# A nanobody against a bacterial plasmid stabilization protein

The surface covered by this nanobody was a largely helical face of a bacterial plasmid stabilization protein, where hydrophobic side chains lay among charged and polar ones.

Target sequence: MKFIIRSTARQDILNQFIYLIDQGVPNVASRFVDAVDETISRLTKQPNIGMPKKLKNPRLQGIRKWPVKGFEVVWIYYLVTKDALRVIRVLHGKRDINRILDSERD

Starting nanobody: QVQLVETGGGLVQPGGSLRLSCTASGFDFEPPAETWYRQAPGKQRELVAVIFIDDGRTNYTDSVRGRFTISRDNTKNMVYLQMNSLKPEDTAVYYCNVFLASSWGQGTQVTVSS

Computed backbone of the complex, before any changes:
């Protein structure tokens, strides 16, 4: 199946990349982007491996989460439609995930 | 389809300079950053430089800081890597990339040798 990375999820990935650059580890930043790409590719082949997450937001009913391979404190939050895997957010696990996702408009 | 074309590589003596150029096209989204990577034989590809499109901020890996400069010409949609004070350890194939684009160009070979 194909995938779509929402603009907010692209910004999430960029923010983590910037953080790693600012920590003085540009090689780690590069590996993080590769790992996100690889993990999304895995999810397009096996979209049901992600753990369901219950939210109050009806627009995100059926959302699943899966950790980024090699960066397991960072999670991909995604929806599966008939034709595509939609990457909704890419968030560090220490953030208030329910608050963030329950306020998500798309 | 994303297309990346790198030019400007060549053979140069230590202490010399080269300017690499990159054209990137075919995006269905506006990329937030553009990058240069390099890969020496038998080594992993490593990030060299990044430029952020919204504010023009740049960053570099430590081994090239002060010697290499990434820049962008918005009117030509071109990204450059000015490489000064070249050393033999800079020998590699250099690639440009666009953030979250999964495709790579052929790269351009830079060889620094006496």
């Amino acid at each position: 199946m194909k995938f779509i990375i929402r603009s907010t999820a692209r910004q999430d990935i960029l923010n983590q990349f910037i953080y790693l650059i600012d920590q003085g580890v540009p090689n780690v930043a590069s590996r993080f982007v590769d790992a996100v790409d690889e993990t999304i590719s895995r999810l397009t082949k096996q979209p049901n491996i992600g753990m369901p997450k219950k939210l109050k937001n009806p627009r995100l009913q059926g959302i699943r989460k899966w950790p980024v391979k090699g960066f397991e404190v960072v999670w991909i939050y995604y929806l599966v439609t008939k034709d595509a895997l939609r990457v909704i957010r890419v968030l560090h696990g220490k953030r208030d995930i329910n608050r963030i996702l329950d306020s998500e408009r798309d | 389809q994303v297309q990346l074309v790198e030019t400007g590589g060549g053979l140069v003596q230590p202490g010399g300079s080269l300017r690499l150029s990159c054209t990137a096209s075919g995006f269905d989204f506006e990329p937030p950053a553009e990058t240069w990577y390099r890969q020496a034989p038998g080594k992993q590809r490593e990030l060299v430089a990044v430029i952020f499109i919204d504010d023009g901020r740049t960053n570099y890996t430590d081994s090239v800081r002060g010697r290499f400069t990434i820049s962008r010409d918005n009117t030509k949609n071109m990204v450059y890597l000015q490489m000064n004070s070249l050393k033999p350890e800079d020998t590699a194939v250099y690639y440009c990339n666009v953030f979250l684009a999964s495709s790579w160009g052929q790269g351009t070979q830079v060889t620094v040798s006496s």

Residues are numbered sequentially along each chain, not by an antibody scheme. On the target, I13, L14, F17, I18, I21 and V33 formed a nonpolar patch, bordered by R10, Q11, D22, P26, S30 and D37. The starting binder reached this face with all three of its complementarity-determining regions (CDRs) and part of its framework, and it served as the first running best. Every structure and binding effect described here was computed, and none was measured.

## F52W and R57K

In the F52W, R57K variant, predicted recognition of the target was poorer. Both changes lay in the binder's CDR2, where F52 had rested against target L14 and I18, and R57 had grazed I18. The variant could not be placed reliably on the target. Tryptophan adds bulk and lysine lacks arginine's broad guanidinium group, so either change could have disturbed the fit.

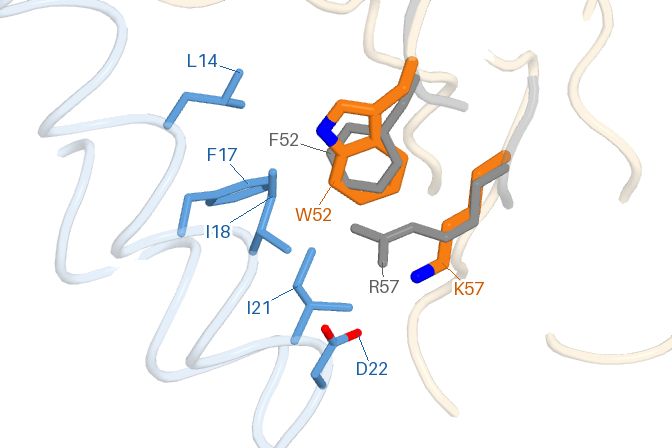
The F52W and R57K changes near target L14, F17, I18, I21 and D22, with old side chains in gray, new ones in orange and target residues in blue. Dashes in these pictures mark polar contacts in a single prediction; the discussion ignores those that don't recur across predictions.

## R57S

The computed verdict on R57S was detrimental. Binder R57 had made only glancing contact with target I18, yet with serine there the binding geometry became uncertain. Arginine's length, or its positive charge near target D22, may have mattered more than that light contact suggested.

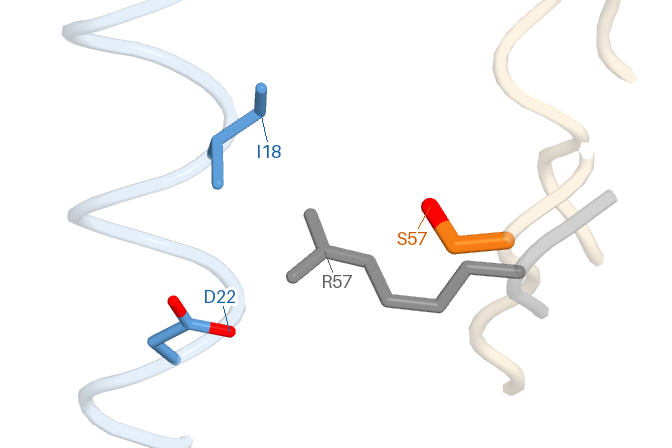
The R57S change beside target I18 and D22.

## D54S and A101N

For D54S with A101N, the predicted binding outlook was positive. Neither position 54 in CDR2 nor position 101 in CDR3 held a steady contact with the target, before or after. Elsewhere, binder F52 gained packing against target F17. An indirect effect on loop shape or charge was possible, but the contacts did not reveal which change helped. The variant became the running best, and both changes were carried forward.

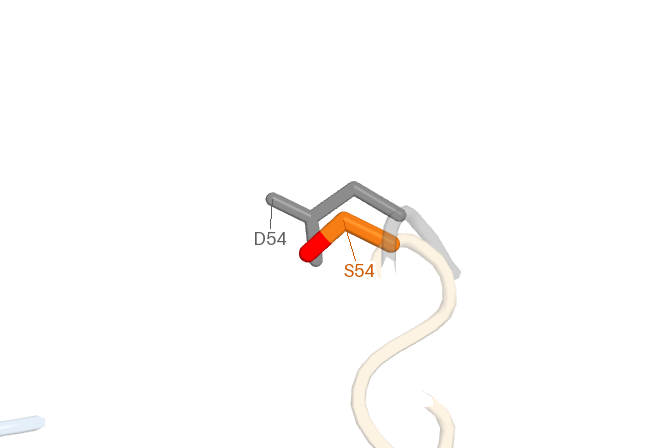
The D54S change, with no target residue near enough to be drawn.

## L100N

Per the model, L100N moved binding downward relative to the running best. In CDR3, L100 had lain against target R10 and I13, and the asparagine variant had no dependable placement. Leucine can cover both an isoleucine and the aliphatic stem of an arginine, a task to which a polar amide was probably less suited.

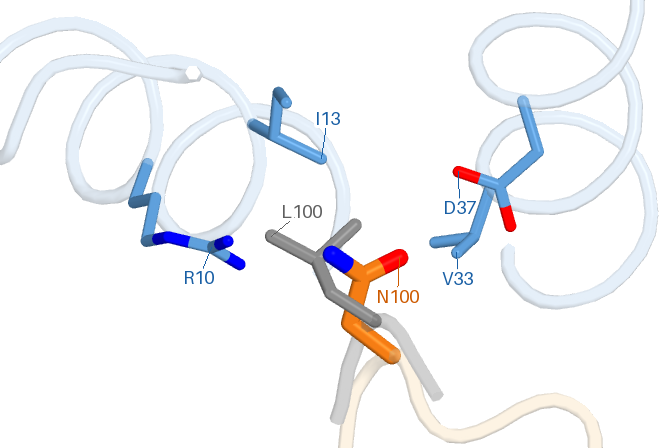
The L100N change among target R10, I13, V33 and D37.

## F29L and F52W

With F29L and F52W in place, the binder was predicted to underperform the running best. F29 in CDR1 had leaned on target R10, while F52 had covered L14, F17 and I18. No convincing arrangement of the complex emerged. Tryptophan at 52 had now appeared in two poorer variants, which cast suspicion on its bulk, although it had never been tried alone.

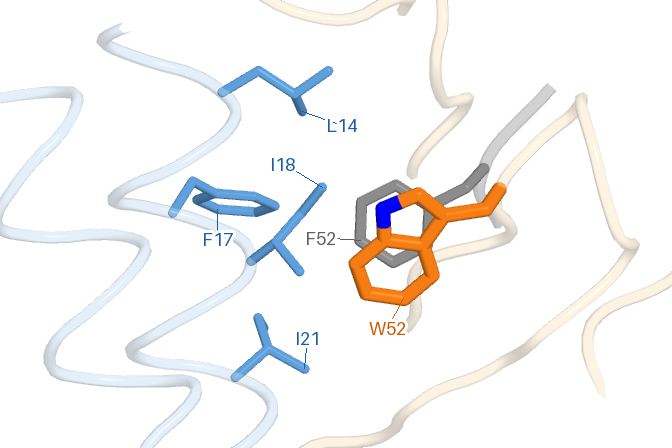
The F52W change facing target L14, F17, I18 and I21.

## F29W and F99I

With F29W and F99I, the binder likely ranked below the running best in modelled binding. F29 had met target R10 at the edge of the site, whereas F99 in CDR3 had sat centrally against I13, L14, F17 and V33. The new contacts could not be established. Isoleucine branches close to the backbone and may have fitted this patch badly, but the larger ring at 29 could also have been responsible.

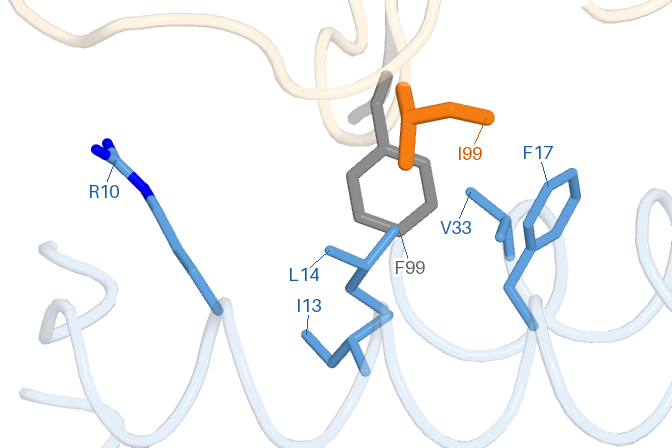
The F99I change among target R10, I13, L14, F17 and V33.

## L100F

In the L100F variant, modelled recognition of the target was intact. Leucine had contacted target R10 and I13. Phenylalanine kept I13, gave up R10, and reached V33, V36, D37 and the strand residue I5. The site evidently had room for a larger hydrophobic group, but the wider footprint brought no clear predicted gain, and L100 was retained.

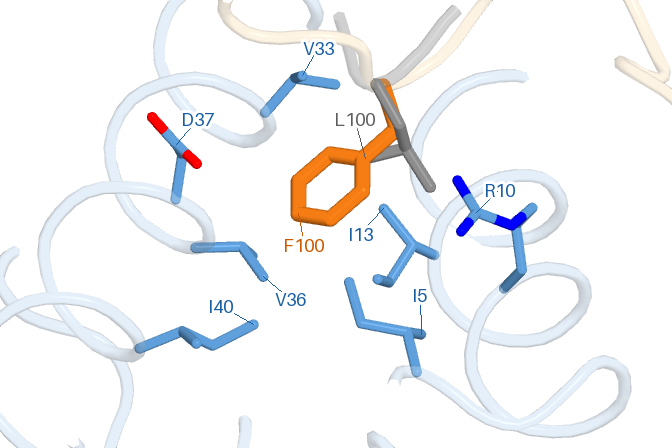
The L100F change with target I5, R10, I13, V33, V36, D37 and I40.

## L100E

L100E was judged strongly detrimental to predicted binding. Leucine's packing against target R10 and I13 gave way to a complex too uncertain to interpret. Although glutamate might seem a natural partner for R10, it would also bring a charge close to nonpolar I13 and acidic D37. Together, the asparagine, phenylalanine and glutamate variants suggested that position 100 needed a hydrophobic side chain.

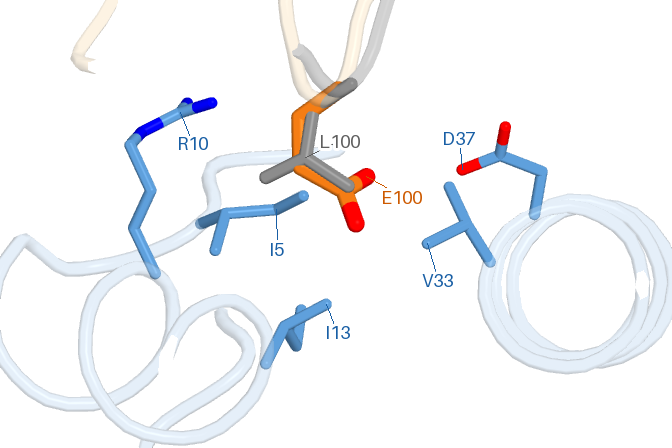
The L100E change near target I5, R10, I13, V33 and D37.

## F29Q

The computed binding outlook for F29Q was neutral. Phenylalanine had packed against target R10, whereas glutamine only brushed it. The aromatic contact therefore seemed to contribute little, as can happen at a solvent-exposed rim. The running best kept F29.

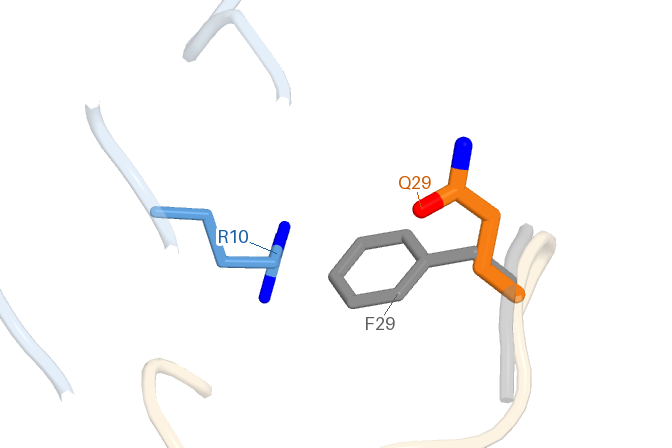
The F29Q change beside target R10.

## N59Q

After N59Q, modelled binding fell below that of the running best. N59 in CDR2 had rested on target I21. The longer glutamine preserved that contact and added a hydrogen bond to D22, but binder F52 lost its packing against target F17. An exposed hydrogen bond competes with water, and this one may have been worth less than the packing that was lost.

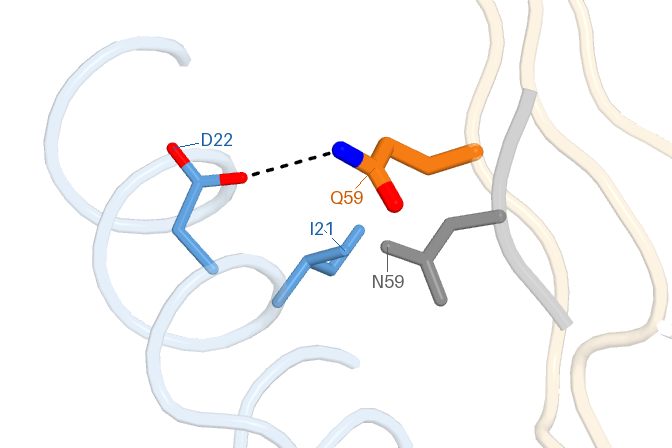
The N59Q change next to target I21 and D22.

## V50T and F52M

Carrying V50T and F52M, the binder appeared in the model to fall short of the running best. In CDR2, threonine maintained valine's contact with target F17, while methionine kept L14 and I18 but no longer reached F17. A hydroxyl beside that aromatic ring, or thinner coverage of it, might have accounted for the decline. The two effects could not be separated.

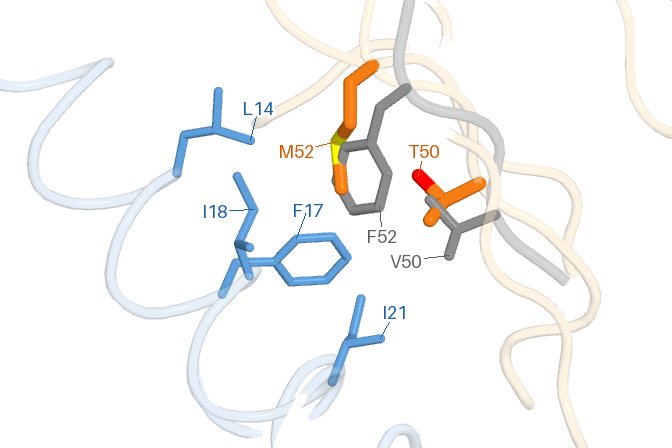
The F52M and V50T changes against target L14, F17, I18 and I21.

## F29Y and F99I

The F29Y, F99I variant likely ranked below the running best as a predicted binder. Its position on the target was unresolved, so neither F29's contact with R10 nor F99's with I13, L14, F17 and V33 had a clear counterpart. Since position 29 had tolerated glutamine, the recurring F99I was the likelier cause, though larger rings at 29 were not excluded.

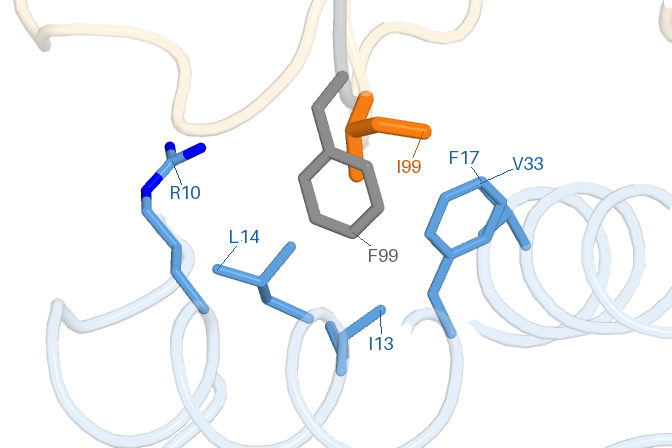
The F99I change shown with target R10, I13, L14, F17 and V33.

## N59V

In the N59V variant, recognition of the target was predicted to be about the same. Valine packed against target I21 just as asparagine had. With glutamine faring worse, compactness seemed to matter more than polarity at this position. N59 stayed in the running best.

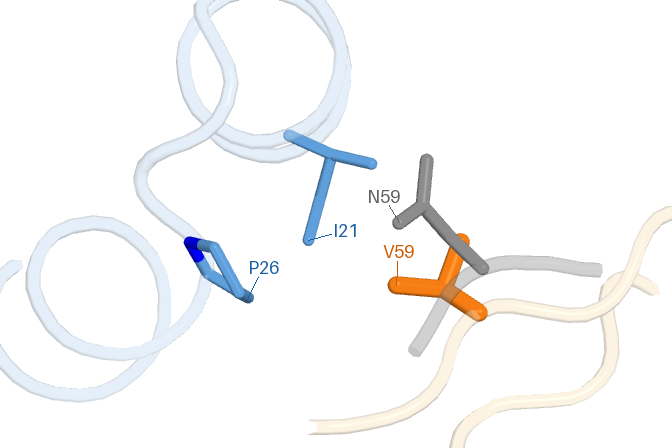
The N59V change near target I21 and P26.

## F52D and F99N

The model's verdict on F52D with F99N was severely detrimental. The binder's two phenylalanines had together covered target I13, L14, F17, I18 and V33, and without them no credible binding mode was found. A carboxylate and a short amide would both lose hydration against such a patch with little in return, a plausible explanation for the pair that assigned no share to either.

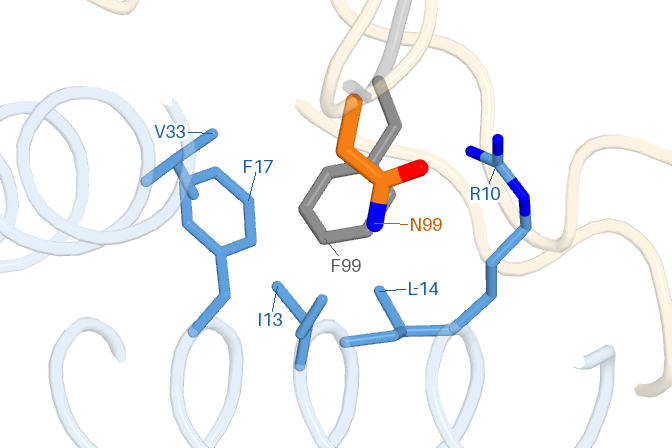
The F99N change opposite target R10, I13, L14, F17 and V33.

## P32L

For P32L, the predicted binding outlook was favorable. Proline in CDR1 had touched target L14, and leucine extended that packing to R10. The backbone of binder F99 also gained a hydrogen bond to R10. Leucine's longer reach probably filled space along the helix, and removing proline's constraint may have let the loop settle. This variant became the running best.

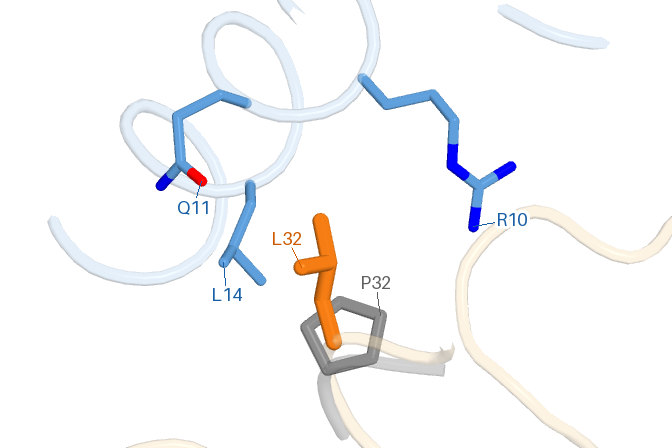
The P32L change alongside target R10, Q11 and L14.

## F52Q and F99L

Per the model, F52Q with F99L moved binding upward. Glutamine only skimmed target L14 and I18, where F52 had packed against both and against F17. Leucine at 99 retained L14, F17 and V33, but lost I13 and the backbone hydrogen bond to R10. A salt bridge between binder R57 and target D22 also disappeared.

In exchange, binder L32 gained packing against target Q11, L47 against I21 and V50 against F17. Removing two rings may have let the neighbouring side chains seat more closely, with leucine preserving a nonpolar contact that isoleucine, branched nearer the backbone, perhaps could not. Neither change was tested alone, and both passed into the new running best.

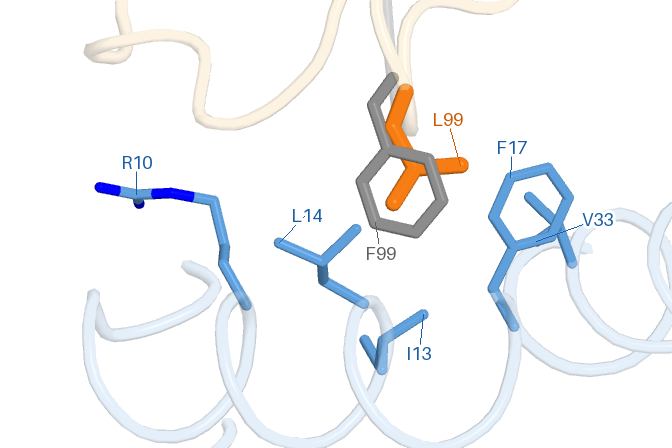
The F99L change amid target R10, I13, L14, F17 and V33.

## Q52H

With Q52H in place, the binder was predicted to underperform the running best by a wide margin. Glutamine had lightly touched target L14 and I18, whereas histidine packed against I18 alone. These contacts did not explain so large a loss, although a rigid polar ring may have been harder to accommodate than a flexible amide. Q52 was kept.

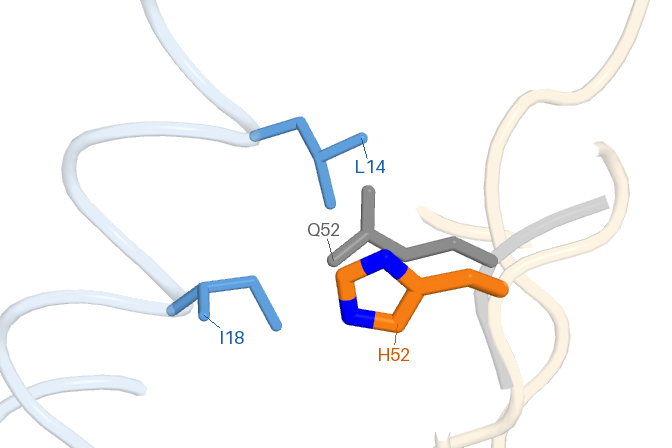
The Q52H change beside target L14 and I18.

## L32Y

With L32Y, the binder likely ranked far below the running best in computed binding. Tyrosine contacted target R10, Q11 and L14, just as leucine had, so the identity of the partners offered no explanation. Its bulk or hydroxyl may have strained a site that accepted proline and better suited leucine. L32 was kept.

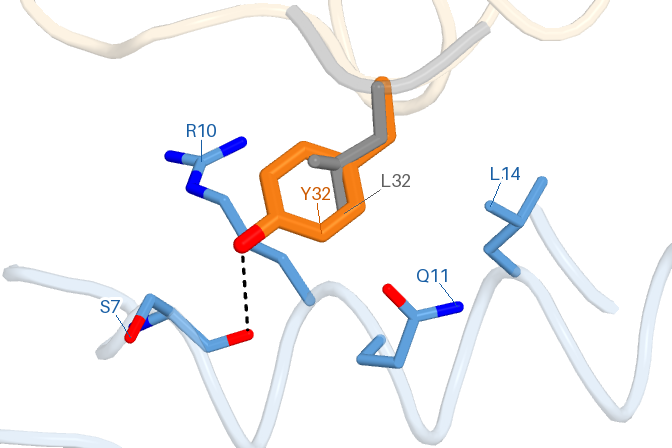
The L32Y change near target S7, R10, Q11 and L14.

## The final design

The best design overall carried P32L, F52Q, D54S, F99L and A101N. It was predicted to bind far better than the starting nanobody, and its interface was modelled with confidence.

Final nanobody: QVQLVETGGGLVQPGGSLRLSCTASGFDFEPLAETWYRQAPGKQRELVAVIQISDGRTNYTDSVRGRFTISRDNTKNMVYLQMNSLKPEDTAVYYCNVLLNSSWGQGTQVTVSS

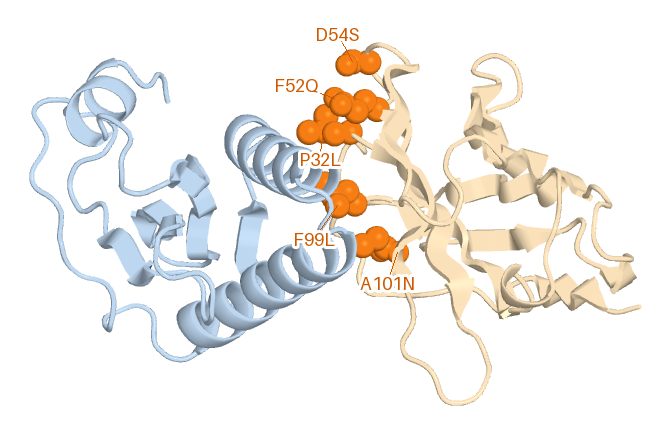
The whole final complex, with the target in pale blue, the binder in pale orange and side chains that differ from the start as orange spheres.

## What this target wants from a binder

The predictions favored well-fitted aliphatic side chains along the target's nonpolar helical face. Binder L32 covered target R10, Q11 and L14, L99 covered L14, F17 and V33, and L100 covered R10 and I13. Position 100 also accepted phenylalanine. Binder V50 and framework L47 enclosed target F17, with L47 also reaching I21 and framework T61 resting on P26.

At the margins, the predictions favored a compact residue at 59, where the final asparagine met target I18 and I21 and hydrogen-bonded to D22. Arginine was preferred over serine at 57, while 29 accepted phenylalanine or glutamine. Glutamine at 52 and leucine at 99 were supported as a pair, as were serine at 54 and asparagine at 101.

The changes to avoid, by these predictions, were polar or acidic residues at 100, tyrosine at 32, histidine at 52 and glutamine at 59. Tryptophan, methionine or aspartate at 52, and isoleucine or asparagine at 99, were suspect on the evidence of paired changes only. Overall, the model favored side chains of suitable size and shape on the hydrophobic patch, and an added ring or hydrogen bond was no assurance of a gain.